# A nanobody interface with ferredoxin-thioredoxin reductase

The target is the catalytic chain of *Synechocystis* sp. ferredoxin-thioredoxin reductase: MTSSDTQNNKTLAAMKNFAEQYAKRTDTYFCSDLSVTAVVIEGLARHKEELGSPLCPCRHYEDKEAEVKNTFWNCPCVPMRERKECHCMLFLTPDNDFAGDAQDIPMETLEEVKASMA

The starting nanobody, numbered sequentially rather than by an antibody scheme, is: EVQLLESGGGEVQPGGSLRLSCAASGFSLILSAVSWYRQAPGKQREWVSVIRLAGSTSYAESVKGRFTISRDNAKNTLYLQMSSLRAEDTAVYYCAKSARGDAIGSLEEVDYWGQGTLVTVKP

Modelled complex:
């Protein structure tokens, strides 16, 4: 493994751990379709690598560096912190029709989704 | 830069079928709720269908059972399969990206529009 591949895997694992811990802390759940959860976590990892912060991957930004400095959409974003409103469907309240019953996601699932996105 | 490019429109007889495509660039379809809207001459633009991150779909009542929305995430392309077409389906069809993954087809949630593709159902 190259140094770059090792760094990319560490960032993905860090975003997975963050998402799992945050879901448990906030009593929110991953989507019933964990492939959606995996895509969003991969997007957070990509933004963390590219921008230094986990800017929400589900929004289009004219200037991502400015949005990182603004912090509003850095995960967990202001809407999520204030009212449990996640536009990526990563952290879902139990009454949300799309919520599953999981707060954990296997690393293998993330790796499979990442490979299929390549 | 976000781009949504529709294609596949044309003339068709009543009862016929068409498949519309929307090629997306500048964002990932898998991370967005994406929709079809349509606008008949002289009328307001109306929602047709949406597909969300979780893969759930919703349809306007007027097209339910006749239209199917789908996407190919590898090609970053959205589709609308239209069948049992009627004269009232004549419209310019637009691809749209919503800001929220759980969008329900509100015009206020649309970030970006395509240029549209004309579907004409002949009498």
């Amino acid at each position: 493994m190259t140094s770059s591949d090792t760094q990319n895997n560490k960032t993905l694992a860090a975003m997975k751990n963050f998402a799992e811990q945050y879901a448990k802390r906030t009593d929110t759940y991953f989507c019933s379709d964990l492939s959606v959860t995996a895509v969003v976590i991969e997007g957070l990892a990509r933004h963390k690598e590219e921008l230094g912060s986990p800017l929400c991957p589900c929004r289009h930004y004219e200037d991502k560096e400015a949005e990182v400095k603004n912090t509003f959409w850095n995960c967990p974003c202001v809407p999520m912190r204030e009212r449990k409103e996640c536009h990526c469907m990563l952290f879902l309240t139990p009454d949300n029709d799309f919520a599953g019953d999981a707060q954990d996601i296997p690393m293998e699932t993330l790796e499979e989704v990442k490979a299929s996105m390549a | 830069e976000v781009q949504l490019l529709e294609s596949g429109g044309g003339e068709v007889q009543p009862g016929g079928s068409l498949r519309l495509s929307c090629a997306a660039s500048g964002f990932s379809l898998i991370l967005s709720a994406v929709s079809w809207y349509r606008q008949a001459p002289g009328k307001q633009r109306e929602w047709v269908s949406v597909i969300r991150l979780a893969g759930s779909t919703s349809y306007a009542e007027s097209v339910k059972g006749r239209f199917t929305i789908s996407r190919d995430n590898a090609k970053n392309t959205l589709y609308l399969q239209m069948s049992s077409l009627r004269a009232e389906d004549t419209a310019v069809y637009y691809c749209a990206k919503s800001a929220r993954g759980d969008a329900i087809g509100s015009l206020e949630e649309v970030d970006y529009w395509g240029q549209g593709t004309l579907v004409t159902v002949k009498p």

All structures and binding outcomes here are computed predictions, and none comes from an experiment.

## CDR3 and the loop around target His87

The first step makes R100N, G101R and D102W. In the starting binder, Arg100 forms a salt bridge with target Glu85 and rests against target His87, Gly101 shares a backbone hydrogen bond with that histidine, and Asp102 touches target Phe98. Predicted affinity decreases sharply, and no reliable binding mode emerges. The lost salt bridge and added bulk may both contribute. The starting design remains the parent, the best design so far and the basis of the next step.

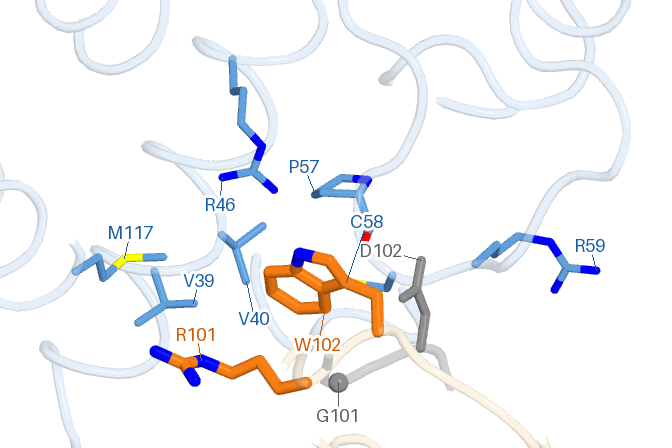
D102W and G101R are shown with target Pro57, Cys58 and Arg59, with old side chains gray, new ones orange and target residues blue. Here and below, any dashes link polar atoms that lie close in one sampled model; some don't hold up in repeat predictions, and the text doesn't count them.

The next step combines I30V, A99E, R100Y and I104T. Binder Ile30 lies against target Val39, Ala99 grazes target Arg59 and His87, Arg100 pairs with target Glu85, and Ile104 has no steady partner. The variant scores far below the parent. It cannot be placed with confidence, so contacts offer no explanation.

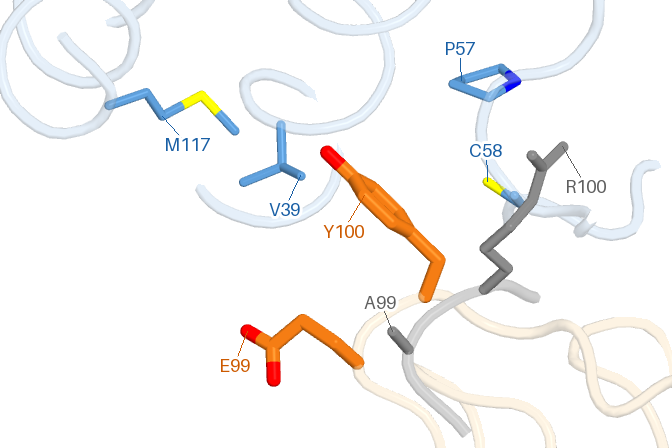
R100Y and A99E are shown with target Val39, Pro57 and Cys58.

R52L, L53I, K97N and R100T follow. Besides Arg100, they replace binder Arg52, which touches target Phe98, Leu53, which meets target Val36 and Cys88, and Lys97, which brushes target Cys58 and His60. Predicted affinity decreases greatly, with no dependable pose. All three variants so far remove Arg100, suggesting that the starting interface relies on it, although none isolates it.

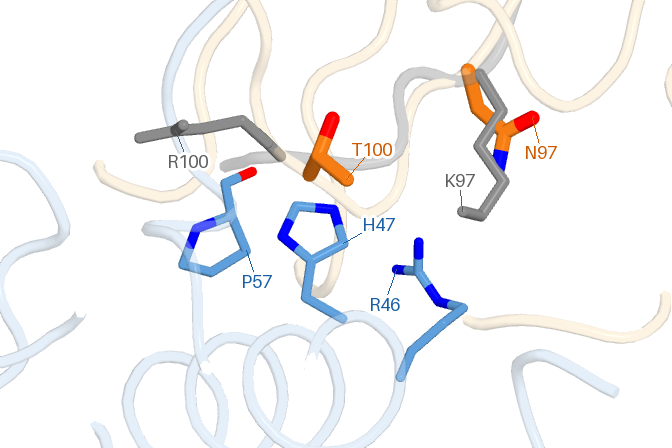
R100T and K97N appear with target Arg46, His47 and Pro57.

## CDR1, the target helix and the CDR3 contacts

The fourth step makes L31Y, A99E and I104R. Binder Leu31, in CDR1, contacts target Val39 and Pro57, while Ala99 and Ile104 in CDR3 make little or no contact. This design scores above the parent and replaces it.

Tyr31 keeps the leucine's contacts, extends to target Gly43, Arg46 and Met117, and hydrogen bonds to target Glu42 and Arg46. The glycine, having no side chain, probably leaves room for a ring against the helix. Binder Glu99 forms a salt bridge with target Arg59, and Arg104 forms another with target Asp97 while touching target Phe98. Broader packing and matched charges plausibly outweigh the loss of Arg100's bridge to target Glu85, but the three changes share the credit.

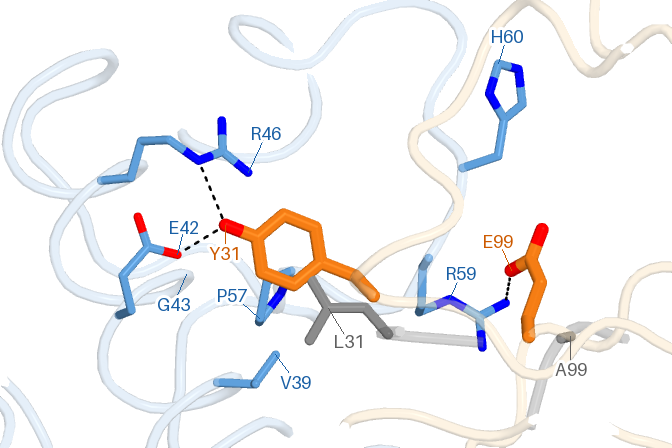
L31Y and A99E are shown with target Glu42, Gly43, Arg46 and Arg59.

On this parent come I30V, R100Y and G101A. Binder Ile30 now touches target Met117, and Arg100 and Gly101 engage target His87. Predicted affinity decreases. Tyr100 reaches target Arg59 and Trp73, and Ala101 meets target Cys58 and Cys88, but Val30 scarcely reaches the target. Binder Gly26 also loses its backbone hydrogen bond to target His60, so losses in CDR1 may exceed the gains in CDR3.

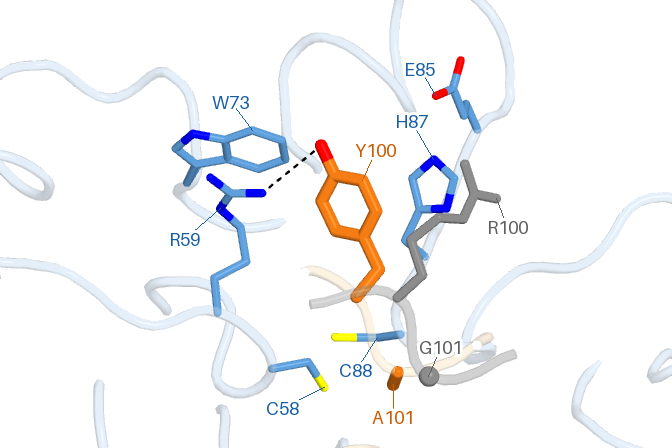
R100Y and G101A appear with target Arg59, Trp73, His87 and Cys88.

Y31E, R100N and R104Q replace the ring on the target helix and the arginines facing target His87 and Asp97. The result scores far below the parent and has no reliable pose. Glutamate would cover less surface than tyrosine and might repel target Glu42, while glutamine cannot keep the salt bridge.

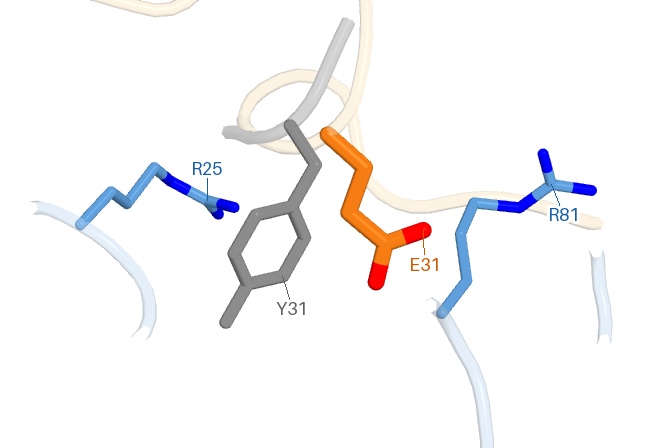
Y31E is shown with target Arg25 and Arg81.

Another step makes I30V, R100Y, G101S and E108D. Binder Ile30 touches target Met117, Arg100 and Gly101 meet target His87, and Glu108 has no steady contact. Predicted affinity is essentially unchanged, and the parent stays. Val30 retains the methionine contact here, so valine need not break it. Ser101 adds contact with target Cys58, perhaps offsetting the packing lost at target Arg46 and Arg59.

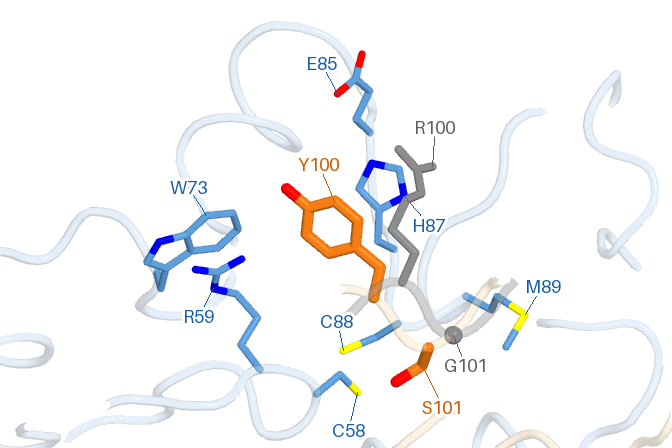
G101S and R100Y appear with target Cys58, Arg59 and His87.

Y31Q, L53V and Y112H alter the helix-bound tyrosine and two lightly engaged binder residues, Leu53 near target Val36, Val40, Cys58 and Cys88, and Tyr112 near target His60. A large decrease in predicted affinity follows. The binder shifts, with Gln31 making backbone hydrogen bonds to target Arg59 and His60, and Val53 meeting target Cys58. The ring at position 31 probably helps to hold CDR1 in place.

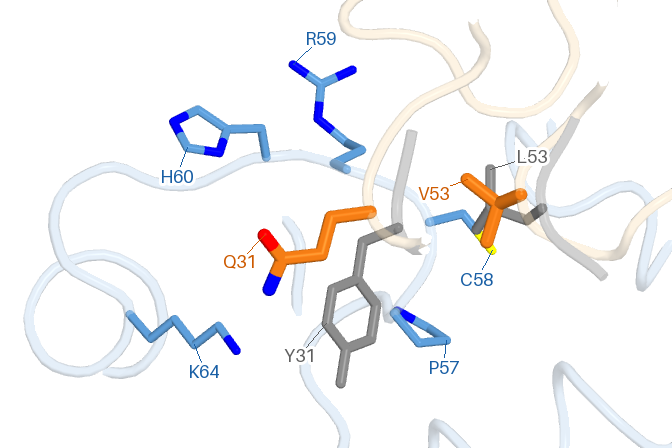
Y31Q and L53V are shown with target Cys58, Arg59 and His60.

Next come A54Y, R100Q and R104Q. Binder Ala54 sits against target Ser35 and Val36, while the arginines engage target His87, Asp97 and Phe98. The variant scores far below the parent, and its placement is uncertain. Crowding at the helix and the missing salt bridge are both plausible causes.

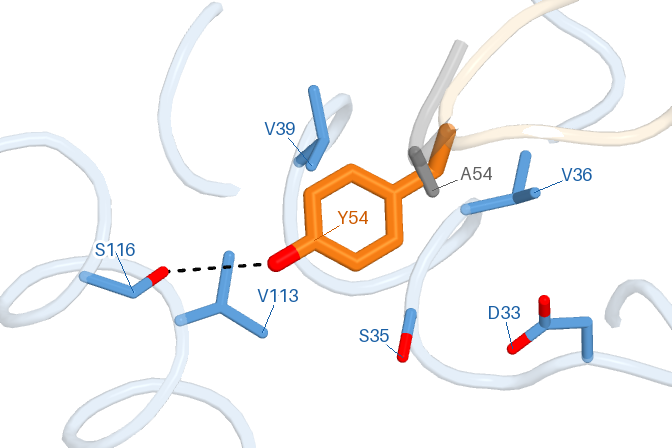
A54Y appears with target Asp33, Ser35 and Val36.

Y31L, R100Y and R104T return the tyrosine on the target helix to leucine and replace the same two arginines. Predicted affinity decreases steeply, leaving no trustworthy pose. The likely cost is giving up Tyr31 and Arg104 while also removing Arg100, which the starting interface used.

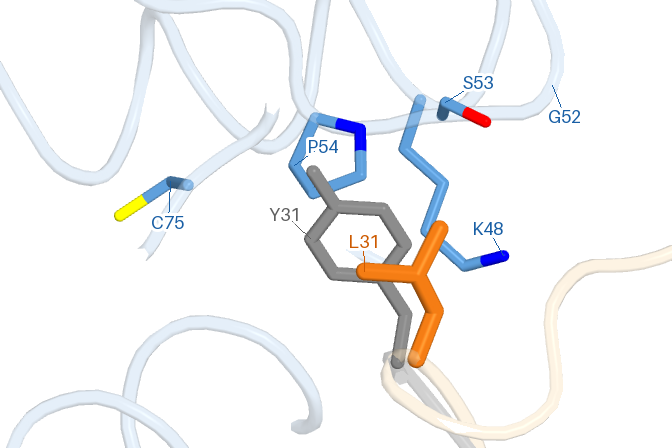
Y31L is shown with target Lys48, Ser53 and Pro54.

R52V, R100L and R104M exchange three binder arginines, which together contact target His87, Asp97 and Phe98, for hydrophobic residues. This design scores far below the parent and finds no convincing orientation. Hydrophobicity alone seems a poor substitute for side chains that offer both a long packing surface and a charge.

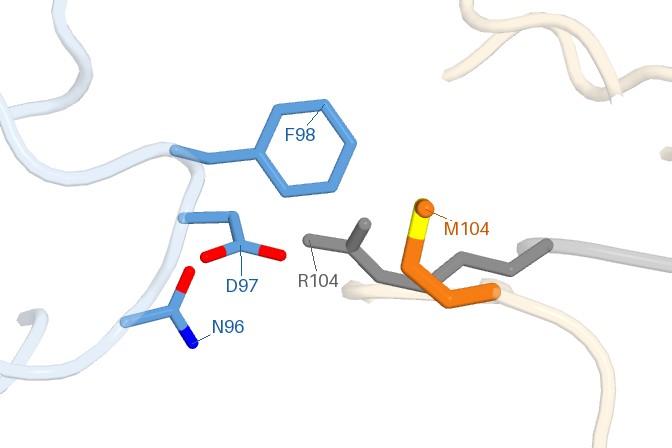
R104M appears with target Asn96, Asp97 and Phe98.

The following step makes G26N, A54V and R100T. Binder Gly26 bonds through its backbone to target His60, Ala54 meets target Ser35 and Val36, and Arg100 lies on target His87. Predicted affinity decreases sharply. Asn26 keeps the bond and Val54 adds target Val39, but Thr100 hardly reaches the histidine and Tyr31 loses its bond to target Glu42. These modest differences do not fully explain so large a drop.

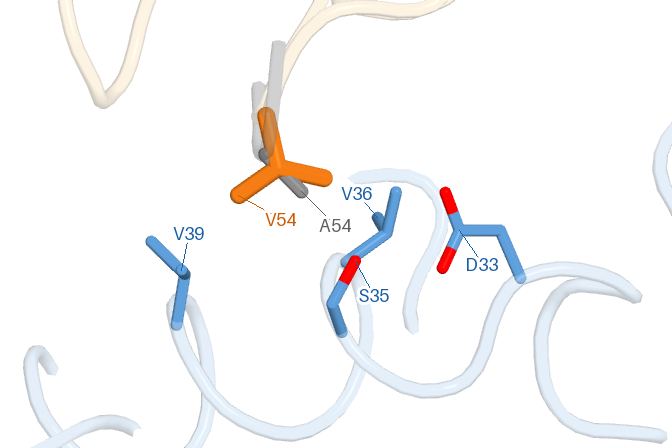
A54V is shown with target Ser35, Val36 and Val39.

Y31L, R100Y and D111E change the ring on the target helix, the arginine on target His87 and binder Asp111, which has no steady partner. The design scores far below the parent. Glu111 gains a salt bridge to target Arg59, but Leu31 reaches only target Val39 and Pro57, and Ile30 leaves target Met117. Since R100Y has been tolerated in another combination, the smaller CDR1 footprint is the likelier cause.

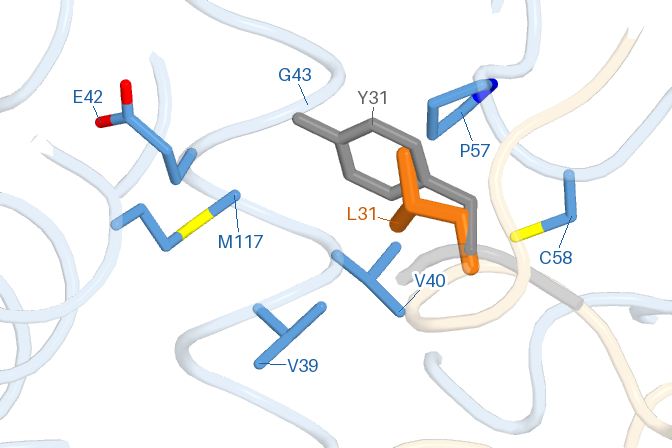
Y31L appears with target Val39, Gly43, Pro57 and Met117.

Y31F, E99A, G101A and R104S remove the tyrosine hydroxyl at the helix and the charges paired with target Arg59 and Asp97, and add a methyl group beside target His87. The variant scores about level with the parent, which is retained. Phe31 keeps all the tyrosine's packing without its hydrogen bonds, suggesting that the ring matters most. Compensation is also possible, because Ala101 contacts target Cys88 and Met89, and Arg100 regains its bridge to target Glu85.

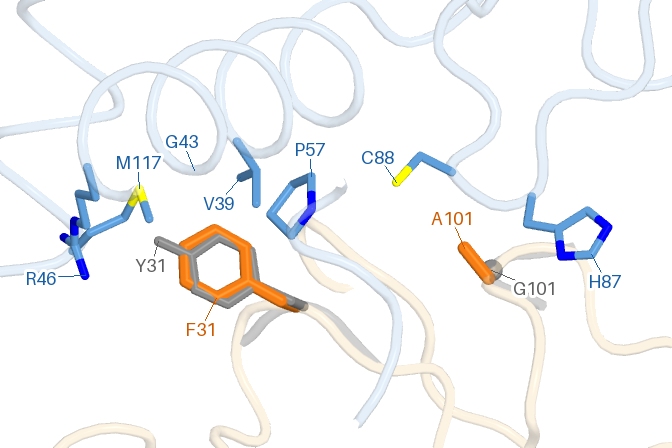
Y31F and G101A are shown with target Gly43, Arg46, His87 and Cys88.

## CDR2 and the edges of the interface

The next changes are L53I, S56L and R100Y. Binder Leu53 only skims target Val36, Val40, Cys58 and Cys88, Ser56 has no steady contact, and Arg100 rests on target His87. Predicted affinity increases, and the variant becomes the parent.

Ile53 settles against the residues that leucine skimmed and against target Val39, while Leu56 covers target Met89 and Phe98. Tyr100 stays on target His87, to which binder Asp102 gains backbone and side-chain hydrogen bonds, although Glu99 loses its salt bridge. Better filling of the hydrophobic surface facing CDR2 is a likely reason, but no change is tested alone.

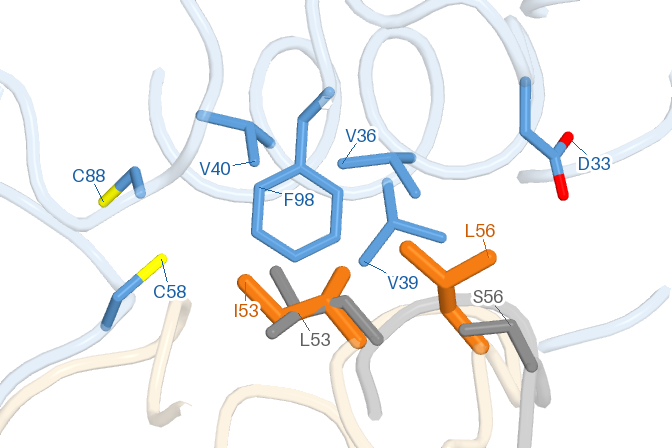
L53I and S56L appear with target Val36, Val39, Val40 and Phe98.

L56V, Y100Q and D102I then alter the leucine on target Met89 and Phe98, the tyrosine on target His87 and the aspartate bonded to that histidine. Predicted affinity holds about steady, so the parent stays. Val56 keeps only the phenylalanine contact, and Gln100 still meets the histidine. Ile102 trades hydrogen bonds for packing against target Met89 and Phe98, apparently balancing the losses.

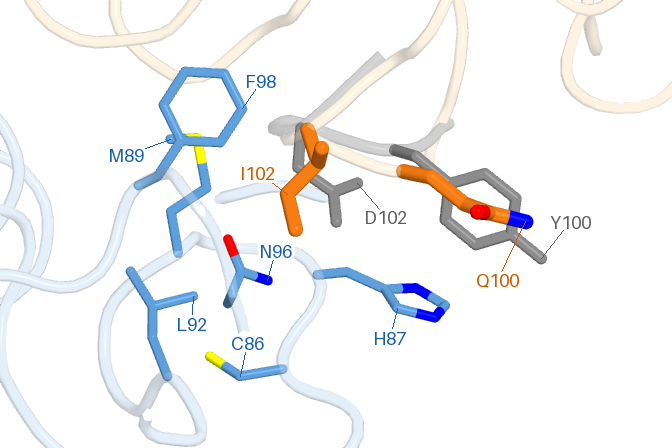
D102I and Y100Q are shown with target His87, Met89 and Phe98.

L29F, V34L, S98D and L107E change CDR1 and CDR3 residues that have no steady target contact. The design scores above the parent and is carried forward. None of the new side chains engages the target steadily either. Elsewhere, binder Phe27 and Tyr112 gain contact with target His60, and Glu99 recovers its bridge to target Arg59 while losing a bond to that histidine's backbone. Ile53 leaves target Val40 and Cys88. The benefit may arise indirectly through loop shape, but the contacts do not establish this.

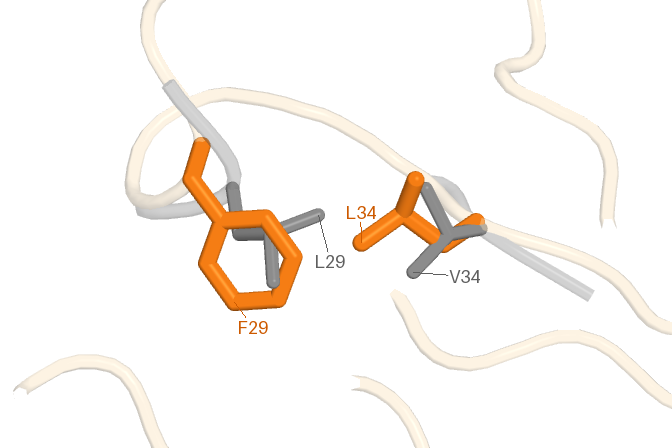
L29F and V34L are shown, with no target residue near enough to draw.

Y31H, R52F and D111T replace the tyrosine on the target helix, the arginine on target Met89 and Phe98, and an aspartate that grazes target His60. Predicted affinity decreases greatly, and no reliable complex emerges. Histidine may be too small and polar for the helix site, though the loss of binder Arg52 could matter as much.

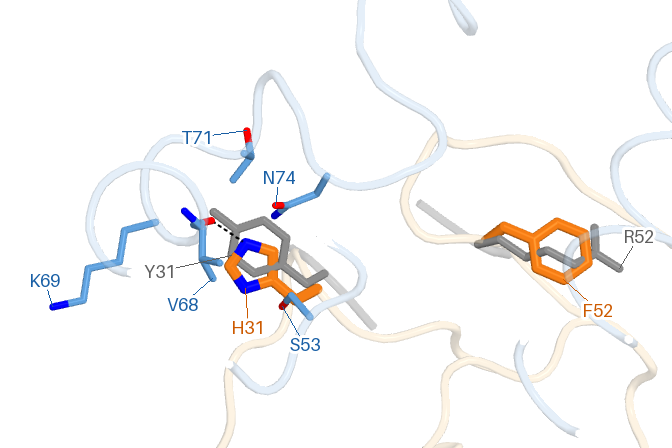
Y31H and R52F appear with target Ser53, Val68 and Lys69.

## The interface as a whole

The best design carries L29F, L31Y, V34L, L53I, S56L, S98D, A99E, R100Y, I104R and L107E. It scores far above the start and has a confidently predicted interface.

Its sequence is: EVQLLESGGGEVQPGGSLRLSCAASGFSFIYSALSWYRQAPGKQREWVSVIRIAGLTSYAESVKGRFTISRDNAKNTLYLQMSSLRAEDTAVYYCAKDEYGDARGSEEEVDYWGQGTLVTVKP

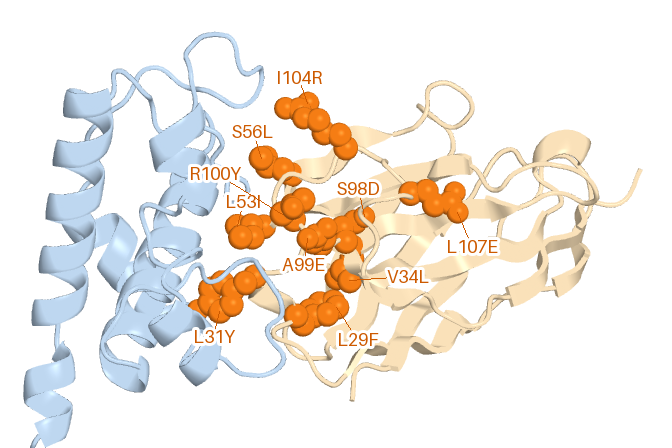
The final complex is shown with the target pale blue, the binder pale orange and side chains that differ from the start as orange spheres.

The predictions favor a large aromatic ring at binder position 31, lying across target Val39, Gly43, Arg46, Pro57 and Met117. Tyrosine and phenylalanine both supply this packing. In CDR2 they favor aliphatic residues at 53 and 56, covering target Val36, Val39, Met89 and Phe98, alongside Arg52 and a small residue at 54.

In CDR3, the favored designs keep a small residue at 101, with its backbone bonded to target His87. Positions 100 and 102 accept more variety once the other contacts are established. Binder Glu99 and Arg104 complement target Arg59 and Asp97, although other contacts can apparently make up for these salt bridges. At the edge, binder Val2, Phe27 and Tyr112 gather around target His60.

The predictions disfavor designs that replace the ring at 31 with leucine, glutamate, glutamine or histidine, enlarge Ala54, remove Arg52, strip the arginines from 100 and 104 together, or put bulky residues at both 101 and 102. Each of these changes is tested alongside others, so the cautions apply most firmly to the combinations examined.